Editing a minibinder against an NAD(P)-binding domain-containing protein

Target, an NAD(P)-binding domain-containing protein: MGSVENKILITGASGQYGRFAIDGLLAKGIPASSLLLLTRDPAKLSSYASKGLSVRQGSFDDPVDTLAEAFTGAHTMLFISTSRAGKRLPQHQAAVDAAVKAGIKHIVYTSFISAHLENPTALVAREHRATEAMLRASGLYWTALRDAQYSEALTDVAGPPAVKAGVLRANAGQGKMAFISRDDCIGPAVNILVDPSSHRNKIYHITGPELLSWADAATIMGEVVGKTLFYEPLTDDEQLAIFDAMGIPREPIDGLVVNGNPWTSSDMVSFTKATALGEFEIISDDVQKLTLRKPKTFRQVCEERLVSFKK

Starting binder: MKEAIELILDNPDEAEEIFHKAAKKFLKLLDEDDDAGDLSGDVMFFIYHNATYIYFEELKRAQ

Computed backbone of the complex, before any changes:
């Protein structure tokens, strides 16, 4: 039951996750007047504003008092993680502090698989783990959605160059991931936001239905495309040397680049090293429990995204 | 994130038109997404795998 008094604030509202969440909430019958959309640029959301959704200007770089003012009236917050490694933790702390100040009761946070590990190898995973600690310390109700790796990162992003080369290369060893479609992450989030009281202080592992190595993923992509696709594991040092040759810095560079470059070669290699170490080998049925639908297999996503693989 | 993609574009002048087109599309998507948090992994995969692909293509052409 959506009421005028149980307003939902959506951060990152101009992004793909945010737009899908907004549309999903409207499709569930949540009134437009109950949705508050946070964006740095309200013009990006003018189509939603014309439908009666409240669009508010704000940035996680704003002072906490300013951000809290933008949060006014919200009961529940969909907190989509920010993208900036190195800046993520101050931004997240400001968002949590502003939520407390504004009287928000419940934060639903887009976390990441492996945030359960005490000392994750992937630098990005350490930031998600720290954010979950902020939520636990806040005194608010919270829900952590630990999303697995998007299947679309392979089908739409890594796959095209790999298919063209006939080989998928990475320092991912034989580690497995339970790849999940982006759409299958949205359903659980929407259902939780419709009835947040049933999900207080819960952790969900939002995973696909099967653990696959990158060799498995390459085989499946190749079968769907009709072209044999090999997986060639590289060592960490081989991958770093490739990035060195391509001019990708190993560490953040102060000044011109570091403020906008969250993905140094060390950061990127740490993610695939964590994969190789098995740190992402988590699978659950939480999507099915939360949505009553099975998540898509990696093969199903490849079939849907076949156009992405063709030249 | 945009700067990392732009570094790849600066280096892959020899890259095929398809990669330049995909990079420009991805930069546009990042401009539309204020925080791009749910795209952070996609950006990593783009940089990682296109840089790796271009490296080996240049190695072939040097032979």
């Amino acid at each position: 039951m959506g009421s005028v008094e149980n307003k939902i604030l959506i951060t990152g509202a101009s992004g793909q996750y945010g737009r899908f969440a907004i549309d999903g909430l409207l499709a569930k019958g949540i009134p437009a007047s109950s949705l508050l959309l946070l964006t740095r640029d309200p013009a990006k959301l003018s189509s939603y504003a014309s439908k009666g959704l409240s669009v508010r200007q704000g940035s996680f770089d704003d002072p906490v008092d300013t951000l809290a003012e933008a949060f006014t009236g919200a009961h529940t917050m969909l907190f989509i993680s920010t993208s900036r490694a190195g800046k993520r933790l101050p931004q997240h702390q400001a968002a949590v502090d502003a939520a407390v100040k504004a009287g928000i009761k419940h934060i639903v946070y887009t976390s990441f698989i492996s945030a359960h590990l005490e000392n994750p190898t992937a630098l990005v995973a350490r930031e998600h783990r720290a954010t979950e600690a902020m939520l636990r310390a806040s005194g608010l109700y919270w829900t952590a959605l630990r999303d697995a790796q998007y299947s679309e990162a392979l089908t739409d992003v890594a796959g095209p160059p790999a298919v063209k080369a006939g080989v998928l290369r990475a320092n991912a060893g034989q580690g497995k991931m339970a790849f999940i479609s982006r759409d299958d992450c949205i359903g659980p989030a929407v259902n939780i936001l419709v009835d947040p009281s049933s999900h207080r202080n819960k952790i969900y592992h939002i995973t696909g239905p099967e653990l696959l190595s990158w060799a498995d993923a390459a085989t499946i992509m190749g079968e769907v495309v009709g072209k044999t696709l090999f997986y060639e594991p590289l060592t960490d040092d081989e991958q770093l040397a490739i990035f060195d040759a391509m001019g990708i810095p190993r560490e953040p560079i102060d000044g011109l680049v570091v403020n906008g470059n969250p993905w140094t070669s060390s950061d990127m290699v740490s993610f695939t090293k964590a994969t190789a170490l098995g740190e992402f080998e988590i699978i659950s049925d939480d999507v099915q429990k939360l949505t009553l639908r099975k998540p898509k297999t990696f093969r199903q996503v490849c079939e849907e995204r076949l156009v992405s693989f063709k030249k | 994130m945009k700067e990392a993609i732009e570094l790849i574009l600066d280096n892959p002048d020899e890259a095929e038109e398809i990669f330049h087109k995909a990079a420009k599309k991805f930069l546009k998507l990042l401009d539309e997404d204020d925080d791009a948090g749910d795209l952070s992994g996609d950006v990593m995969f783009f940089i990682y795998h296109n840089a790796t692909y271009i490296y080996f293509e240049e190695l072939k052409r040097a032979q």

None of these binders was made or tested; all structures and outcomes are computed predictions.

1. How would you describe the impact of the binder edits Leu7→Ser, Asn11→Glu and Met44→Leu on binding? Prediction: Strongly negative, most likely, so the starting design remains the parent, the best design so far. Met44 rests against target Trp263, Met268 and Phe271, Asn11 hydrogen-bonds to the backbone of target Met246, and Leu7 grazes target Pro249. The variant cannot be placed reliably on the target, so its contacts cannot tell us which edit is responsible.

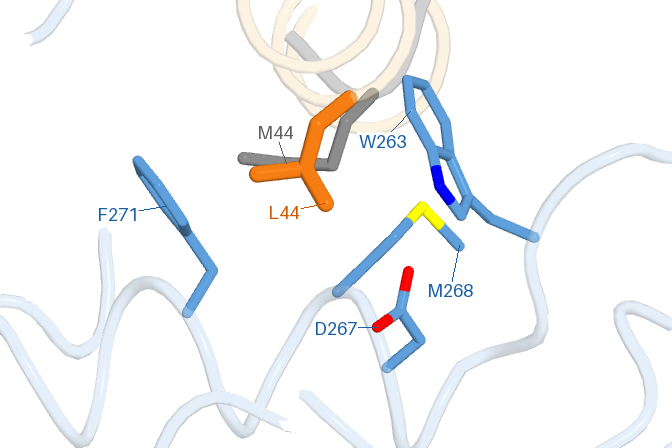
Met44→Leu beside target Trp263, Met268 and Phe271, with the old side chain gray, the new one orange and target residues blue. Only one of the repeated predictions is pictured each time, with dashes for its possible hydrogen bonds; the discussion ignores those that don't recur across predictions.

2. Is the variant with Gly41→Phe, Tyr48→Gln and His49→Phe an improvement over the parent? Prediction: Yes, a large improvement, and it becomes the parent. These edits lie in the binder's third helix. Where glycine had no steady partner, Phe41 meets target Phe112, Val124 and Phe271. Gln48 touches less of the target than tyrosine did, but still hydrogen-bonds to target Gln239. Phe49 keeps histidine's contacts with target Ala158 and Trp214 and also reaches Leu168 and Ala170. Better burial of nonpolar surface may explain the gain, though the binder also shifts and no edit is isolated.

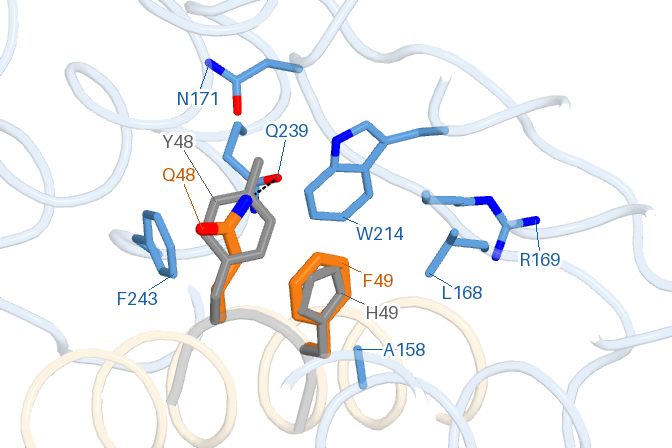
Tyr48→Gln and His49→Phe among target Ala158, Leu168, Trp214, Gln239 and Phe243.

3. Would you expect Lys2→Ile to loosen this binder's hold on the target? Prediction: No, the hold is about the same, and the parent stays. Neither side chain at this position in the first helix makes steady contact with the target, which probably explains why removing the charge matters little.

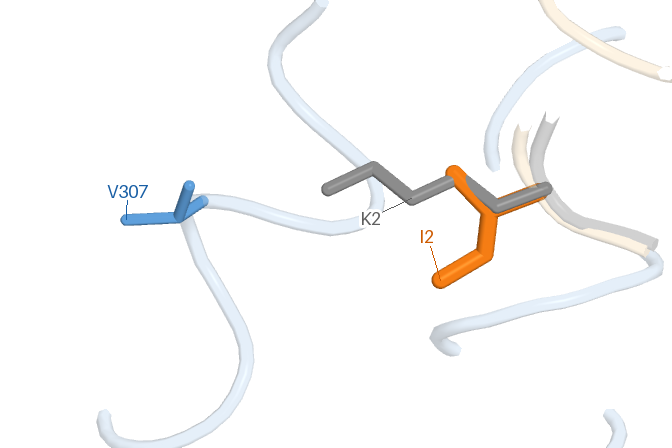
Lys2→Ile, shown with target Val307.

4. Would Gln48→Leu compromise the binder's hold on the target? Prediction: Unlikely; the hold probably stays the same, and Gln48 is kept. Leucine gives up the hydrogen bond to target Gln239 but still leans on target Phe243. That bond appears dispensable, although contacts gained elsewhere may offset its loss.

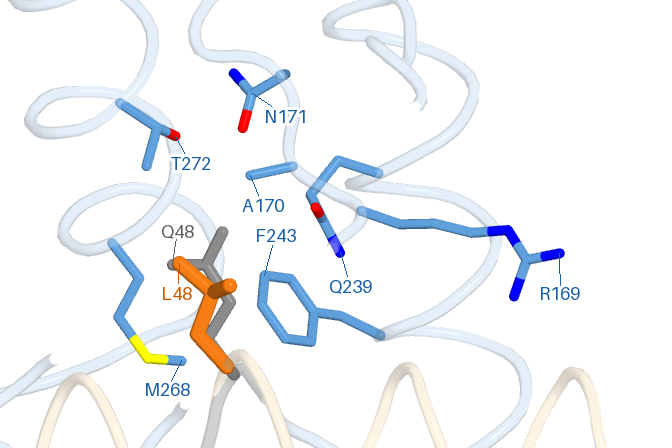
Gln48→Leu near target Asn171, Gln239 and Phe243.

5. What impact would Ala36→Leu, Asp42→Leu and Phe56→Ile have on binding? Prediction: Strongly negative, most likely, and the edits are dropped. In the loop before the third helix, the backbone of Leu36 hydrogen-bonds to target Ser83. Leu42 touches target Trp263 but cannot make aspartate's salt bridge to Arg182, and Ile56 loses the ring's contacts with target Arg169 and Ile242. Either loss could contribute, and this step does not separate them.

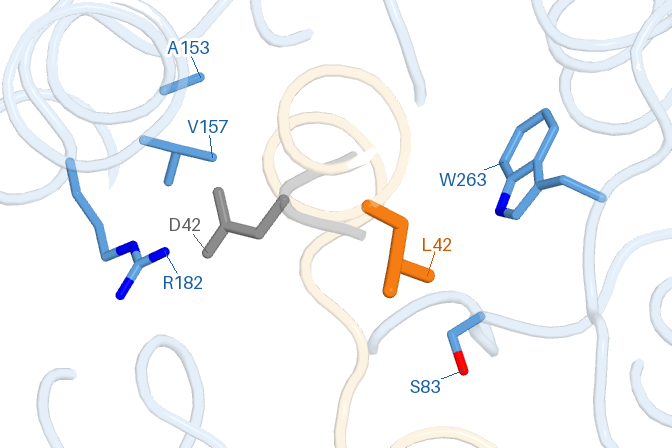
Asp42→Leu with target Val157, Arg182 and Trp263.

6. Does the variant with Ala36→Ser, Asp38→Leu and Thr52→Met improve on the parent? Prediction: No, it is a long way behind, and the parent stands. In the parent, Ala36 brushes target Ser81 and Ser83, Asp38 lies against target Tyr150, and Thr52 hydrogen-bonds to target Gln239. Methionine lacks threonine's hydroxyl, but with no dependable structure for the new complex, the cause remains open.

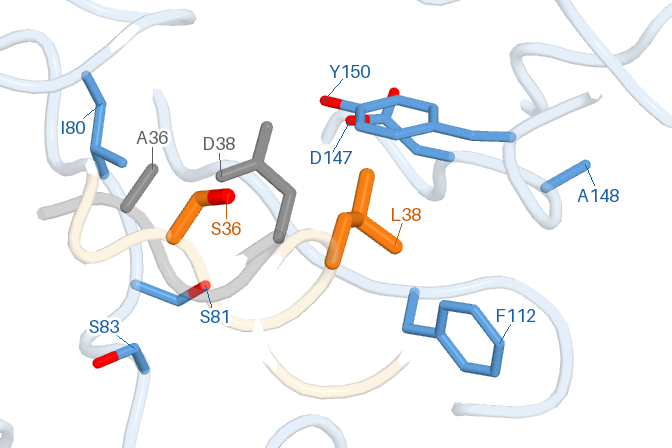
Asp38→Leu and Ala36→Ser near target Ser81, Ser83 and Tyr150.

7. Would you expect Leu9→Val, Thr52→Ile and Tyr55→Phe to loosen the hold? Prediction: Yes, it loosens greatly, so none is carried forward. The shorter Val9 no longer reaches target Pro160, Pro161 and Lys164. Ile52 stays beside target Arg169 and Gln239 but loses the hydrogen bond, while Phe55 covers target Ile242 and Ala245 as tyrosine did. The contacts make positions 9 and 52 the likelier causes.

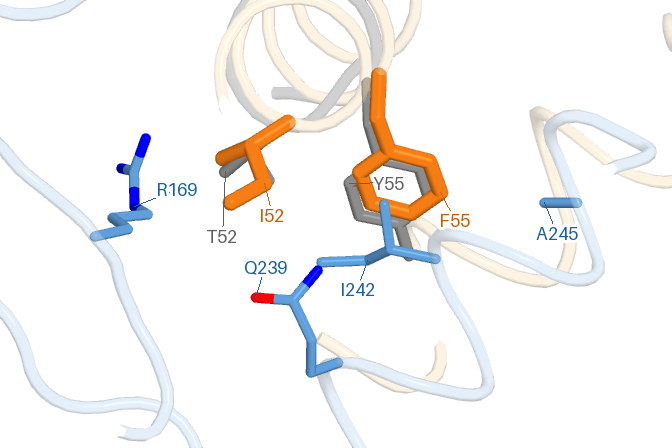
Thr52→Ile and Tyr55→Phe with target Arg169, Gln239, Ile242 and Ala245.

8. Would Phe46→Ile be likely to compromise the hold? Prediction: Yes, severely, and the parent is retained. Phe46 only grazes target Val157, and isoleucine touches it more fully, so the local contact does not explain the result. However, binder Met1 and Ile5 lose their contacts with the target's Val157 and Pro160 patch. Perhaps the ring helps position the binder's first helix.

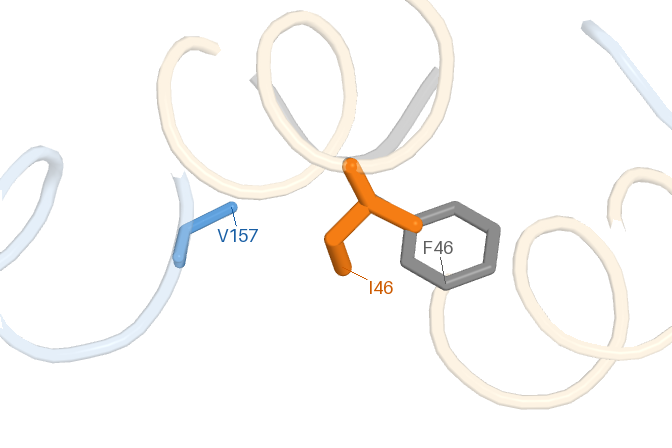
Phe46→Ile beside target Val157.

9. How would you describe the impact of Tyr53→Gly on binding? Prediction: Strongly negative, most likely, so Tyr53 stays. Its ring lies across target Pro161, Lys164 and Ala165, and glycine replaces none of that packing. Glycine also tends to destabilize helices, so the cost may combine lost contact with a less stable third helix.

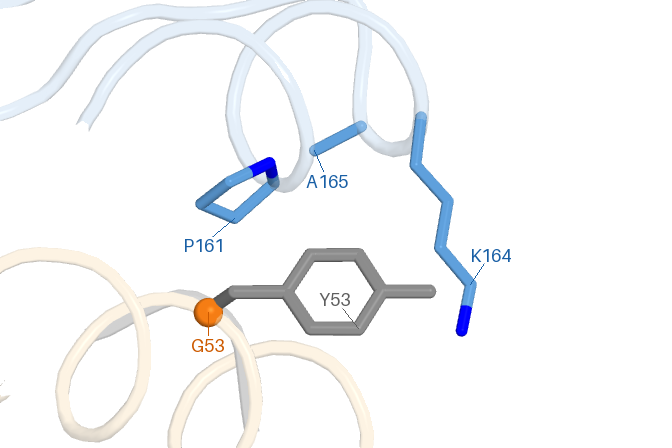
Tyr53→Gly with target Pro161, Lys164 and Ala165.

10. Is the variant with Leu30→Ser, Phe49→Met and Tyr53→Phe an improvement over the parent? Prediction: No, it is far worse, and it is set aside. The binder shifts, and none of the new residues holds steady contact with the target. Leu30 touched it only lightly, whereas Phe49 and Tyr53 covered the patches around target Trp214 and Pro161. Losing those patches plausibly matters most, although any of the edits could have caused the shift.

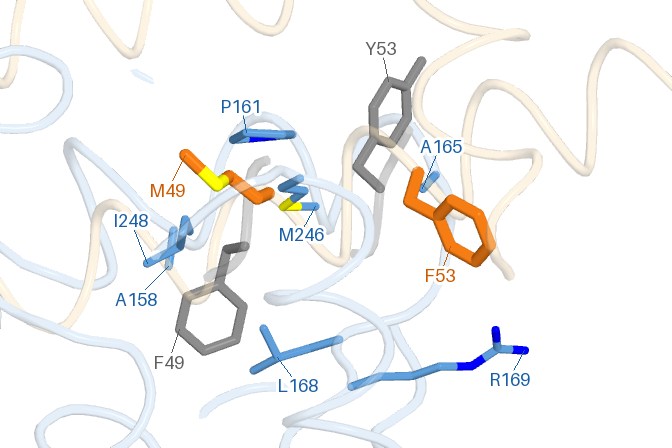
Phe49→Met and Tyr53→Phe, shown with target Ala158, Pro161, Ala165 and Leu168.

11. Would you expect Ser40→Val to loosen this binder's hold? Prediction: No, it tightens it, and this variant becomes the parent. Near the start of the third helix, serine touched only target Trp263; valine also reaches target Ser83 and Ala85. Its branched, nonpolar side chain probably fills this space better. Nearby, binder Asp34 gains a salt bridge to target Arg40 and contact with Phe60.

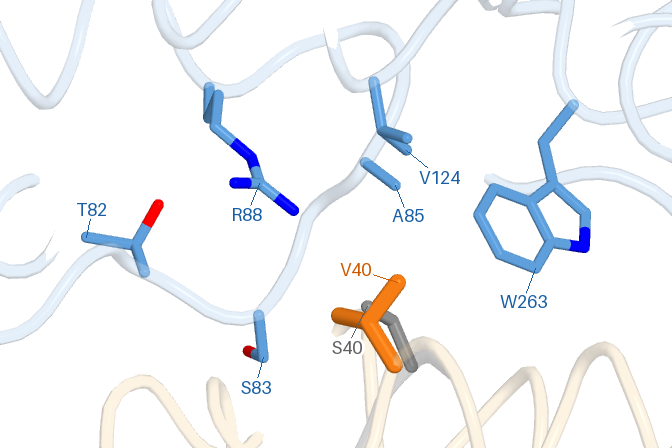
Ser40→Val among target Ser83, Ala85 and Trp263.

12. Would Asp31→Glu compromise the binder's hold? Prediction: Unlikely; the hold probably stays the same, and Asp31 is kept. At the end of the second helix, either acid forms a salt bridge with target Arg84. The longer glutamate also pairs with target Lys87 but leaves Val258, an exchange with no apparent net benefit.

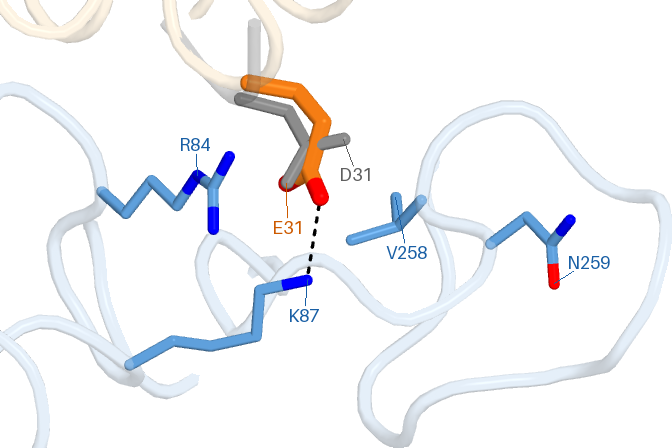
Asp31→Glu near target Arg84, Lys87 and Val258.

13. What impact would Asp38→Ile, Phe45→Ile and Phe49→His have on binding? Prediction: Negative, most likely, and the parent is unchanged. Ile38 still touches target Arg182 but loses aspartate's salt bridge to it. Ile45 keeps target Ala153 and Val157 and adds Ala158, but gives up Gln149, Leu154, Trp214 and Phe271. His49 loses target Leu168 and Ala170. Reduced nonpolar packing and the missing charge may both contribute.

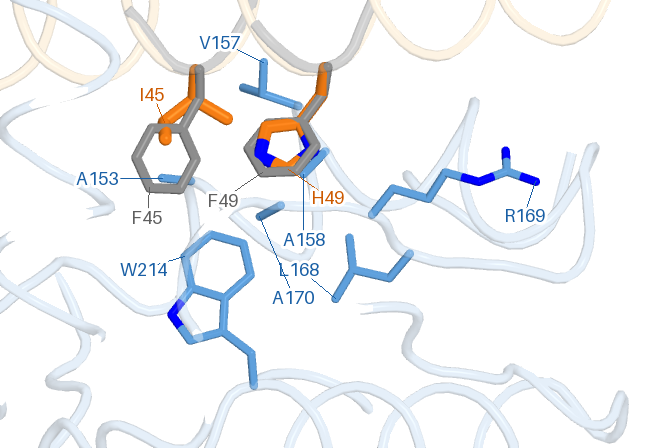
Phe45→Ile and Phe49→His with target Ala153, Val157, Leu168 and Trp214.

14. Is the Phe41→Asp variant an improvement over the parent? Prediction: No, it is on par, and Phe41 stays. Aspartate trades the ring's packing against target Phe112, Val124, Gln149 and Phe271 for a hydrogen bond to Gln149. The site seems to accept either interaction, which cautions against crediting the gain in step 2 to this ring alone.

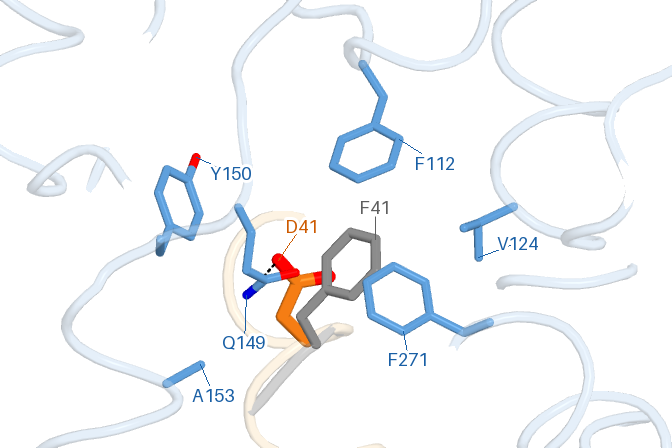
Phe41→Asp among target Phe112, Val124, Gln149 and Phe271.

The best design overall carries Ser40→Val, Gly41→Phe, Tyr48→Gln and His49→Phe. It is predicted to bind far better than the start, with a confidently modelled interface.

Final binder: MKEAIELILDNPDEAEEIFHKAAKKFLKLLDEDDDAGDLVFDVMFFIQFNATYIYFEELKRAQ

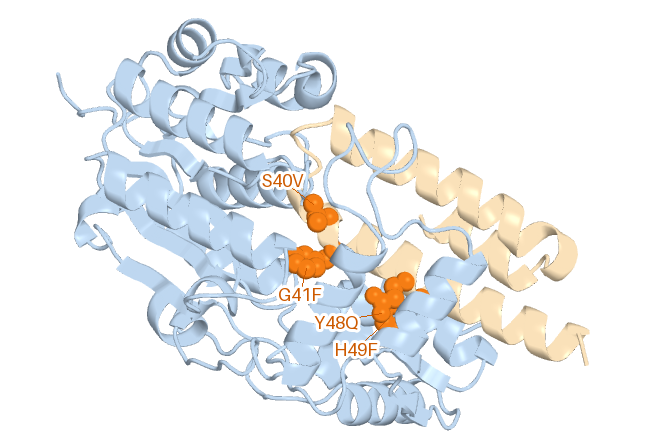
The final complex, with the target pale blue, the binder pale orange and the side chains that differ from the start as orange spheres.

The predictions favor a binder whose third helix presents a broad nonpolar face to the target. Single edits support valine over serine at binder position 40, tyrosine over glycine at 53, and phenylalanine over isoleucine at 46, where the benefit may be indirect. Combined edits suggest, less firmly, keeping Phe45 and Phe49 against target Trp214, Phe56 against target Ile242, and Leu9 against target Pro160 and Pro161.

Around that face, the predictions tentatively favor polar partners: binder Asp38 and Asp42 for target Arg182, and Thr52 for target Gln239. Binder positions 2, 31, 41 and 48 each tolerate the single substitution tried. The changes to avoid are shrinking the side chains that carry the nonpolar packing, replacing those polar partners with hydrophobic residues, and removing a ring merely because it makes little contact with the target.